The target was a DUF5783 family protein from Halocatena: MTEFDPERFEDKYVHYFPELQEAYKRAFETMNEQYDSQLIHAIDQQVLNESEPFYDDGFTIELPEDPTERVSGVVVSDDKVDRVLDRYVTELRRELAAVFDLEPTEDQHEK

The starting binder was a 112-residue nanobody: EVQLVESGGGLVQAGGSLRLSCVASGITSSVLNMAWYRQPPGNERDWVATIFKGYTSYADSVKGRFTVSRDNAKNTLYLQMNSLEPEDTATYYCWDEYRSIWGQGTLVTVSS

Predicted structure:
């Protein structure tokens, strides 16, 4: 059982590197099963490559500037890229909570 | 199916440099979560370096001498090896964490 300490997460790559790798892997696999594989790989390579997770009473994902505009090499609208990116980020937050056995954030709940 | 192919190994004198490449092939490929390992003759595979998104990490024995980088457009992972020592002699492998697969390896021999 992985023990989660929010203070250790400030140096997350030292303390939680395997957990971060697993969470990103699980999010990728889930999205890749549900959406077009070329789009998911593009988002992963062109946006999430420069993402950073933080924890403050829940996980958040910091994205690079203009994340939707970074996605190239796929034939889809910007609106679709934006929607799929939002879903991917939500899934990543869920997988981060899961690898640490934490409850999902409010963004993980259907209303 | 995804394959990893390392290249750039060879014979080099101590103090020299080499740049290894690992090309990830397949319909959809990613080099965001990958590592380099090496296996000295007659020994187990040892971790050398990891790249995960923008984060890199190195074994103490190679810090300051080796640099991992990637070119996402080419799905290629690089290992720049400087100030090579005879102890760096090994077969070098890349490892894809997302798919849990190894490359075939490339031999680096550092002569004194």
């Amino acid at each position: 059982m992985t023990e989660f300490d929010p203070e250790r997460f400030e140096d997350k790559y030292v303390h939680y590197f395997p957990e971060l790798q697993e969470a990103y892997k699980r999010a990728f696999e889930t999205m890749n099963e549900q959406y077009d594989s070329q789009l998911i790989h593009a988002i992963d390579q062109q946006v999430l490559n420069e993402s950073e997770p933080f924890y403050d009473d829940g996980f958040t994902i910091e994205l690079p500037e203009d994340p939707t505009e970074r996605v190239s090499g796929v034939v889809v609208s910007d609106d679709k890229v934006d929607r799929v990116l939002d879903r991917y980020v939500t899934e990543l937050r869920r997988e981060l909570a899961a690898v640490f056995d934490l409850e999902p954030t409010e963004d993980q709940h259907e209303k | 199916e995804v394959q990893l192919v390392e290249s750039g190994g060879g014979l080099v004198q101590a103090g020299g440099s080499l740049r290894l490449s690992c090309v990830a092939s397949g319909i959809t490929s990613s080099v965001l979560n990958m590592a380099w390992y090496r296996q000295p003759p007659g020994n187990e595979r040892d971790w050398v370096a990891t790249i995960f998104k923008g984060y890199t990490s190195y074994a103490d024995s190679v810090k300051g001498r080796f640099t991992v980088s990637r070119d996402n457009a080419k799905n290629t992972l690089y290992l720049q090896m400087n100030s090579l020592e005879p102890e760096d002699t090994a077969t070098y492998y890349c490892w894809d964490e997302y798919r849990s697969i190894w490359g075939q390896g490339t031999l680096v021999t550092v002569s004194s």

The site was mostly helical. Target Y13, F17, L20, Y24 and F28 offered aromatic and aliphatic surface, interspersed with Q21, K25 and E29. A more polar stretch of the target comprised S37, Q38, H41, D44, Q45, L48 and N49, followed by S51 in a loop and E52 and P53 in a strand.

All structures and binding outcomes here were computed, and none was measured. Each step mutated the best binder so far, called the reference. Numbering is sequential along each chain and follows no antibody scheme.

Step 1, N33D+F52L, was predicted to be strongly deleterious. In the reference, binder F52 in CDR2 lay against target Y13, F17, L20, Q21 and Y24, while binder N33 in CDR1 hydrogen-bonded to target Q21. The variant could not be placed reliably on the target. Leucine may have covered too little of this broad surface, although the new charge at position 33 could also have mattered.

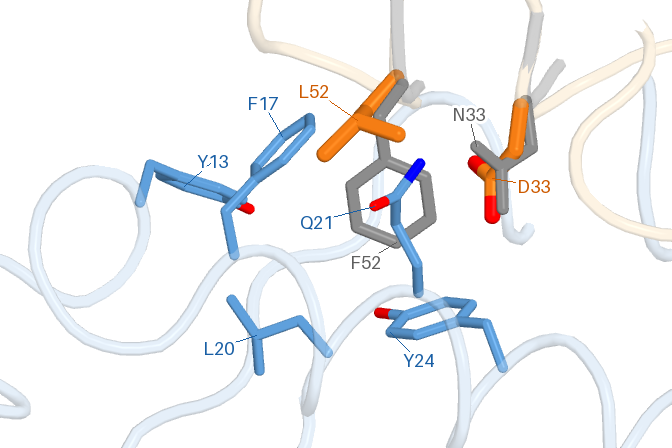
F52L and N33D, overlaid on the reference pose, with old side chains in gray, new ones in orange and target Y13, F17, L20, Q21 and Y24 in blue. Throughout, dashed lines are the polar contacts of just the one model drawn; the text goes by what most predictions agree on, which may be fewer bonds.

Step 2, K53D+E97Q, gave a large predicted loss. Binder K53 in CDR2 had hydrogen-bonded to target Y13 and rested on Y24, whereas binder E97 in CDR3 only grazed target K25. No dependable binding mode emerged. Replacing the long, positive lysine with a short acid seemed the likelier cause, since that position had more contacts to lose.

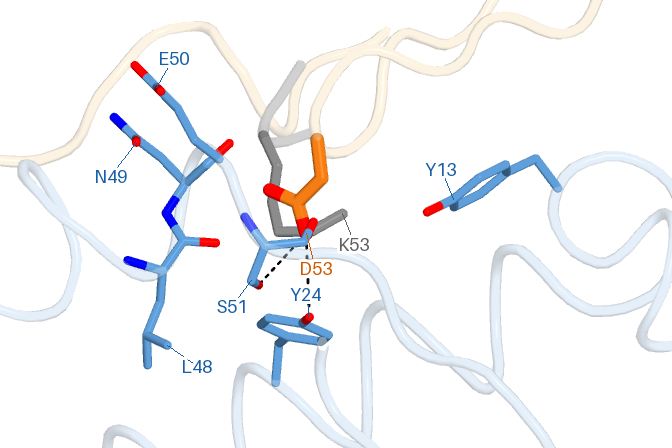
K53D beside target Y13, Y24 and L48 to S51.

In step 3, Y55H+R99L was predicted to be beneficial. Histidine at CDR2 position 55 preserved the tyrosine's packing against target Y13 and F17. In CDR3, leucine gave up the arginine's hydrogen bond to target H41 and found no steady partner. The contacts did not explain the gain, but both mutations were carried forward.

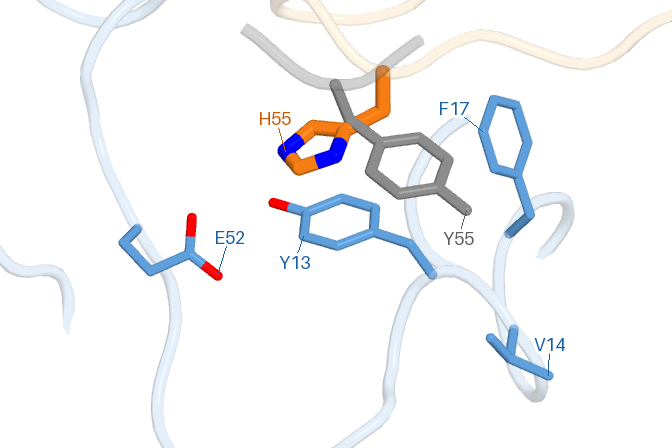
Y55H with target Y13, V14, F17 and E52.

Step 4 introduced Y98D+S100K in CDR3 and was predicted to be very harmful. Binder Y98 had covered target Y24, K25 and F28, and binder S100 had just reached target K25. The variant had no trustworthy pose. Aspartate probably could not replace the ring's packing, and the new lysine may have been repelled by target K25.

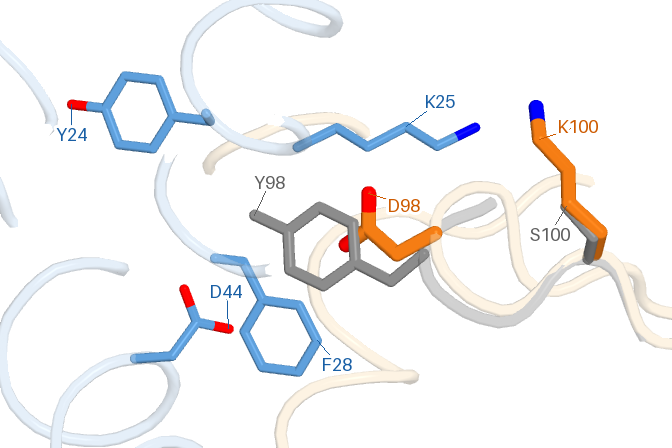
Y98D and S100K, overlaid on the reference pose, with target Y24, K25, F28 and D44.

Step 5, L32G+F52R, brought a large predicted loss. Binder L32 in CDR1 had leaned on target D44 and N49, and glycine left no side chain to do so. Arginine put a charge where binder F52 had met a largely hydrophobic patch. Either change could explain why no convincing complex was found.

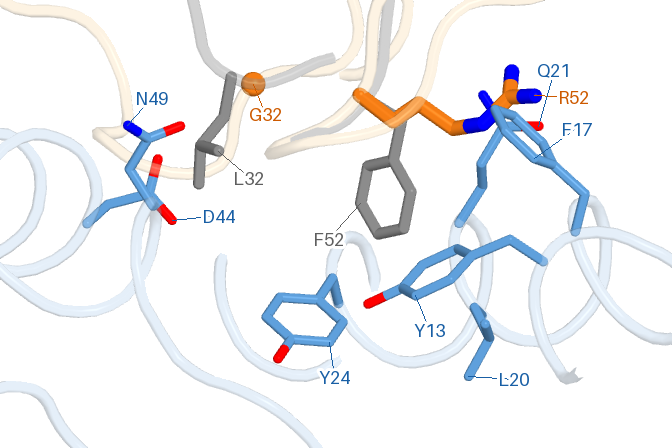
F52R and L32G, overlaid on the reference pose, with target Y13, F17, L20, Q21, Y24, D44 and N49.

In step 6, F52L+G54F was predicted to be strongly deleterious. The pair removed the well-packed ring at position 52 and added one at 54, where the binder's glycine had only brushed target N49. The binder's placement became uncertain, suggesting that a ring elsewhere in CDR2 was no substitute, or that the loop needed glycine's flexibility.

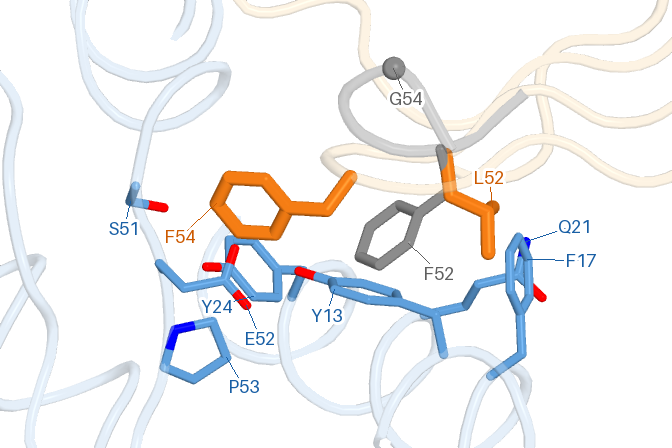
F52L and G54F, overlaid on the reference pose, with target Y13, F17, Q21, Y24 and S51 to P53.

Step 7, F52Y+K53R, was predicted to be very harmful. Binder K53 had touched target Y24 and hydrogen-bonded to Y13 and the S51 backbone. Arginine kept the charge, and tyrosine added only a hydroxyl to binder F52, yet no reliable pose remained. The hydroxyl may have fitted poorly in the hydrophobic patch, but this step could not separate the two mutations.

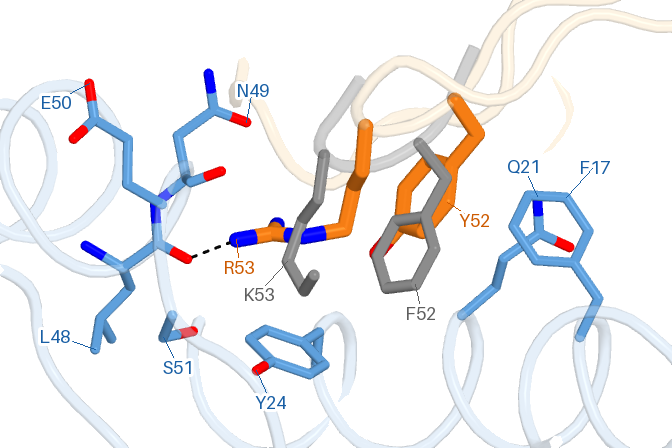
K53R and F52Y with target F17, Q21, Y24 and L48 to S51.

Step 8, S29H+K53D, produced a large predicted loss. Binder S29 in CDR1 had hydrogen-bonded to target Q45 through its backbone, which histidine could in principle also do. The variant could not be positioned with confidence. This second loss with K53D suggested that an acid was poorly suited to the region around target Y13, Y24 and S51.

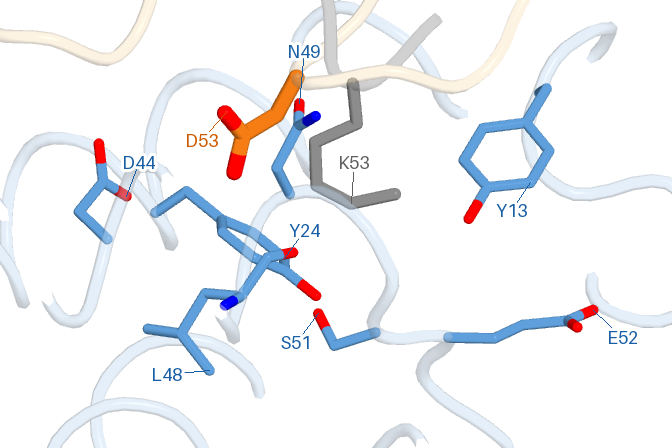
K53D among target Y13, Y24, D44, L48, N49, S51 and E52.

In step 9, T50P+F52Y was predicted to be deleterious. Proline at CDR2 position 50 still touched target F17, but the tyrosine lacked phenylalanine's contacts with target L20 and Y24, and the pose shifted. Binder N33 switched its hydrogen bond from target Q21 to N49, and binder K53 lost its bond to target Y13. Framework Y37 and W47 reached target Q21 and F17, respectively, apparently without making up the difference.

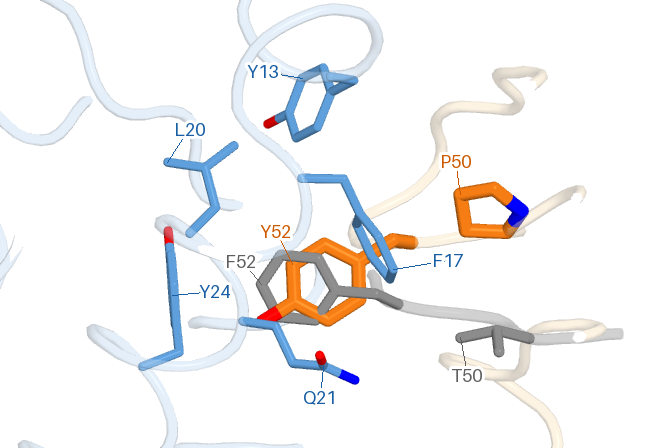
F52Y and T50P with target Y13, F17, L20, Q21 and Y24.

Step 10, S30T+G54H, was predicted to be neutral. CDR1 position 30 traded a hydrogen bond to target D44 for packing on H41. Binder H54 and K53 gained hydrogen bonds to target E50 and Y24, respectively, while binder N33 stopped packing on target Q21. These exchanges may have cancelled out, and neither mutation was kept.

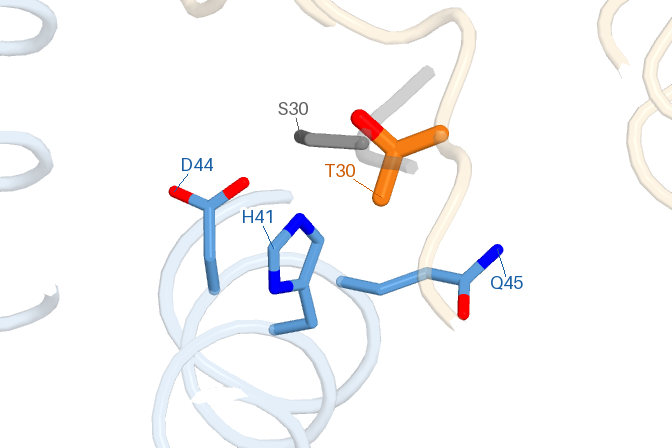
S30T beside target H41, D44 and Q45.

Step 11, K53E+H55S, led to a large predicted loss. Serine removed the ring that had rested on target Y13 and F17, glutamate reversed the charge beside target Y24 and S51, and no credible pose was obtained. Both acids had now fared badly at binder position 53, pointing to charge more than length, though neither was tested alone.

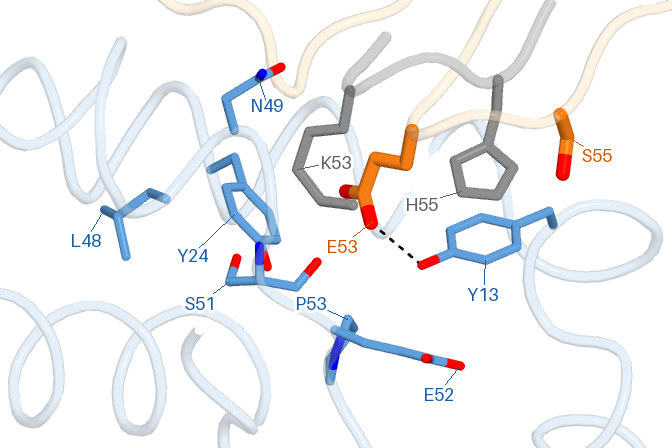
K53E and H55S with target Y13, Y24, L48, N49 and S51 to P53.

In step 12, Y98F+S100T was predicted to be strongly deleterious. Phenylalanine retained the ring that had covered target Y24, K25 and F28, and threonine added just a methyl group near target K25. Even so, the complex could not be modelled reliably. The reference contacts did not explain so large an effect.

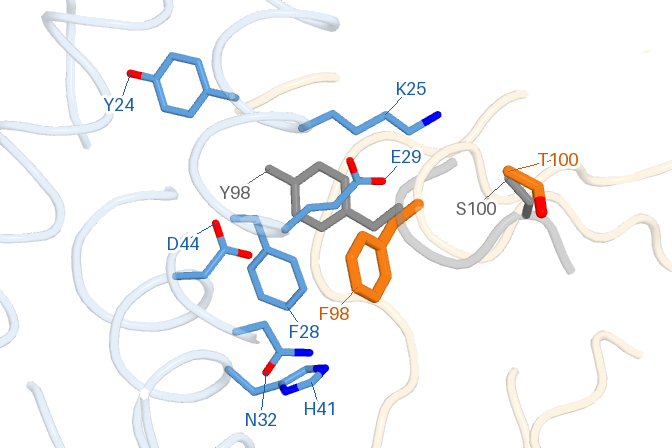
Y98F and S100T with target residues including Y24, K25, F28, H41 and D44.

Step 13, T28F+K53R, gave a large predicted gain. In CDR1, threonine had touched only target H41, whereas phenylalanine spread across S37, Q38 and H41 and used its backbone to hydrogen-bond to Q45. Arginine kept the lysine's contacts with target Y13, Y24 and S51, adding packing on N49, a hydrogen bond to the L48 backbone and a salt bridge with E52.

Elsewhere, binder S30 gained packing on target Q45, and binder S100 a hydrogen bond to target K25. Binder N33 let go of target Q21, and framework R70 lost its bond to target N49. The larger ring and arginine's several hydrogen-bond donors could both have helped, and both entered the reference. In hindsight, F52Y looked the likelier problem in step 7.

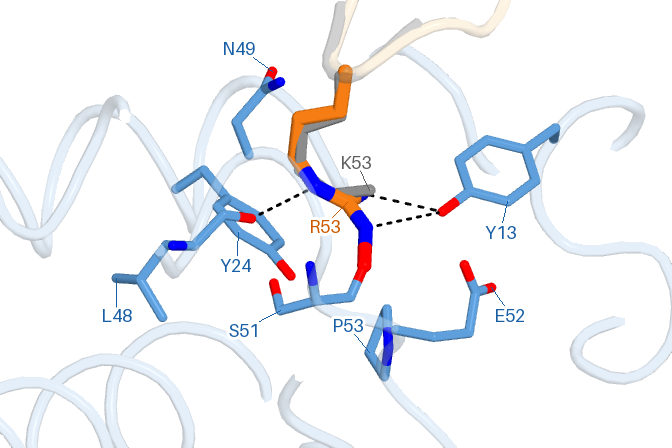
K53R among target Y13, Y24, L48, N49 and S51 to P53.

In step 14, S57N+E97I was predicted to be helpful. CDR2 position 57 lay against target F17 both before and after. Binder E97 had been close to the like charge of target E22, whereas isoleucine was uncharged and made a backbone hydrogen bond to target K25. Relief of repulsion was a plausible, though not isolated, explanation. The pair was carried forward.

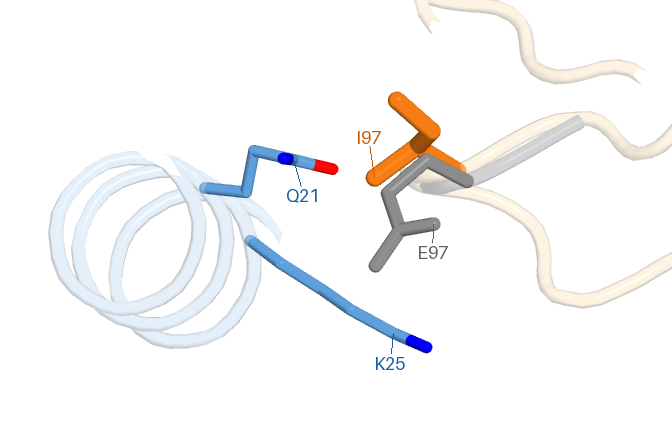
E97I beside target Q21 and K25.

Step 15, F28Y+L32G, was predicted to be harmful. Binder Y28 lost the packing on target S37, Q38 and H41 and scarcely reached Q45. Glycine gave up the leucine's packing on target Q45 and N49. New hydrogen bonds to those two residues, from the binder's S29 backbone and N33, seemed too little to repay the lost CDR1 surface.

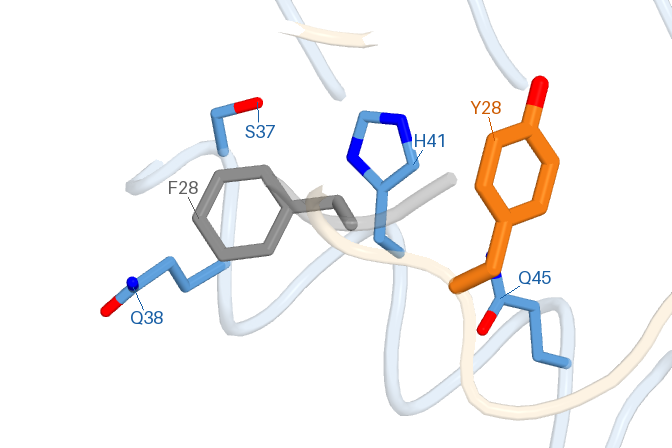
F28Y with target S37, Q38, H41 and Q45.

Step 16, N33Y+F52L, resulted in a predicted loss. Binder Y33 packed against and hydrogen-bonded to target D44, which asparagine had hardly touched, and binder I97 gained contact with target Q21. However, leucine kept target F17, L20 and Q21 but missed Y24, and binder R53 lost its bond to the target L48 backbone. This again suggested that position 52 needed phenylalanine's reach.

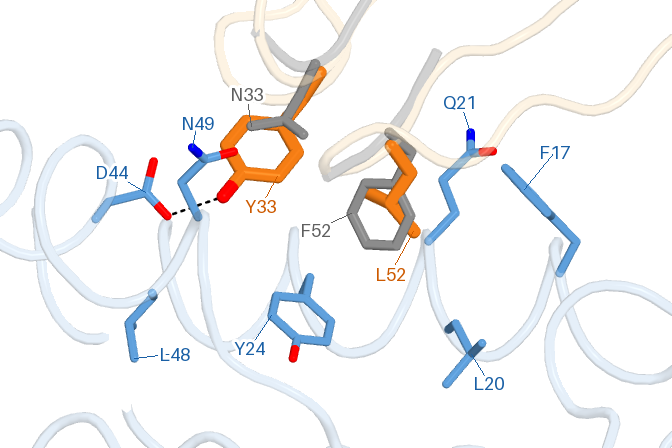
F52L and N33Y with target F17, L20, Q21, Y24, D44, L48 and N49.

In step 17, L32Y+N57T was predicted to be deleterious. Tyrosine still lay against target Q45 and N49, threonine still met target F17, and binder N33 gained a hydrogen bond to target N49. These contacts left the loss unexplained, and the reference stood.

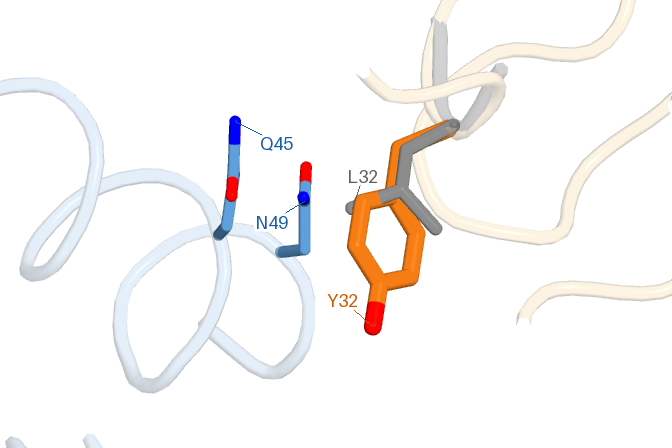
L32Y beside target Q45 and N49.

The best design came from step 14 and carried T28F+K53R+Y55H+S57N+E97I+R99L, a large predicted gain over the start, with a confidently modelled interface. Its sequence was: EVQLVESGGGLVQAGGSLRLSCVASGIFSSVLNMAWYRQPPGNERDWVATIFRGHTNYADSVKGRFTVSRDNAKNTLYLQMNSLEPEDTATYYCWDIYLSIWGQGTLVTVSS

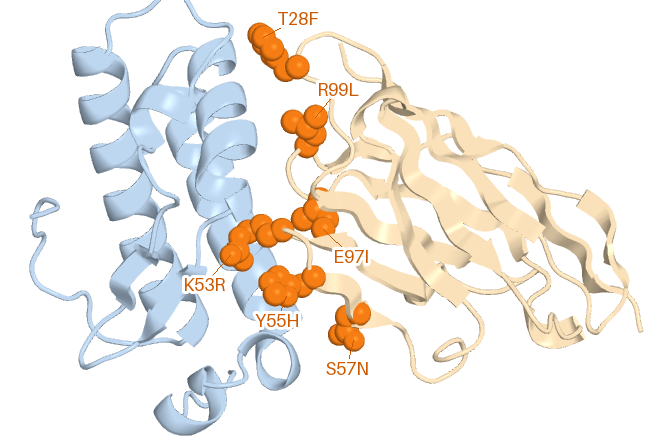
The whole final complex, with the target in pale blue, the binder in pale orange and side chains that differ from the start as orange spheres.

Overall, the predictions favored an interface built around CDR2, with the caveat that mutations always came in pairs. They favored phenylalanine at binder position 52 against target F17, L20, Q21 and Y24, and arginine at binder position 53 to reach target Y13, E52 and the L48 and S51 backbones. Binder T50, H55 and N57 supplied further packing around target F17.

In CDR1, the favored side chains were phenylalanine at 28, on the target helix around H41, and leucine at 32, against target Q45 and N49. In CDR3, they were tyrosine at 98 across target Y24, K25, F28 and D44, an uncharged residue at binder position 97, and the binder's L99 and S100 beside target F28 and K25. The predictions argued against acids at binder position 53, against glycine at 32, and against replacing binder F52 or Y98, even with a ring that differed by a single hydroxyl.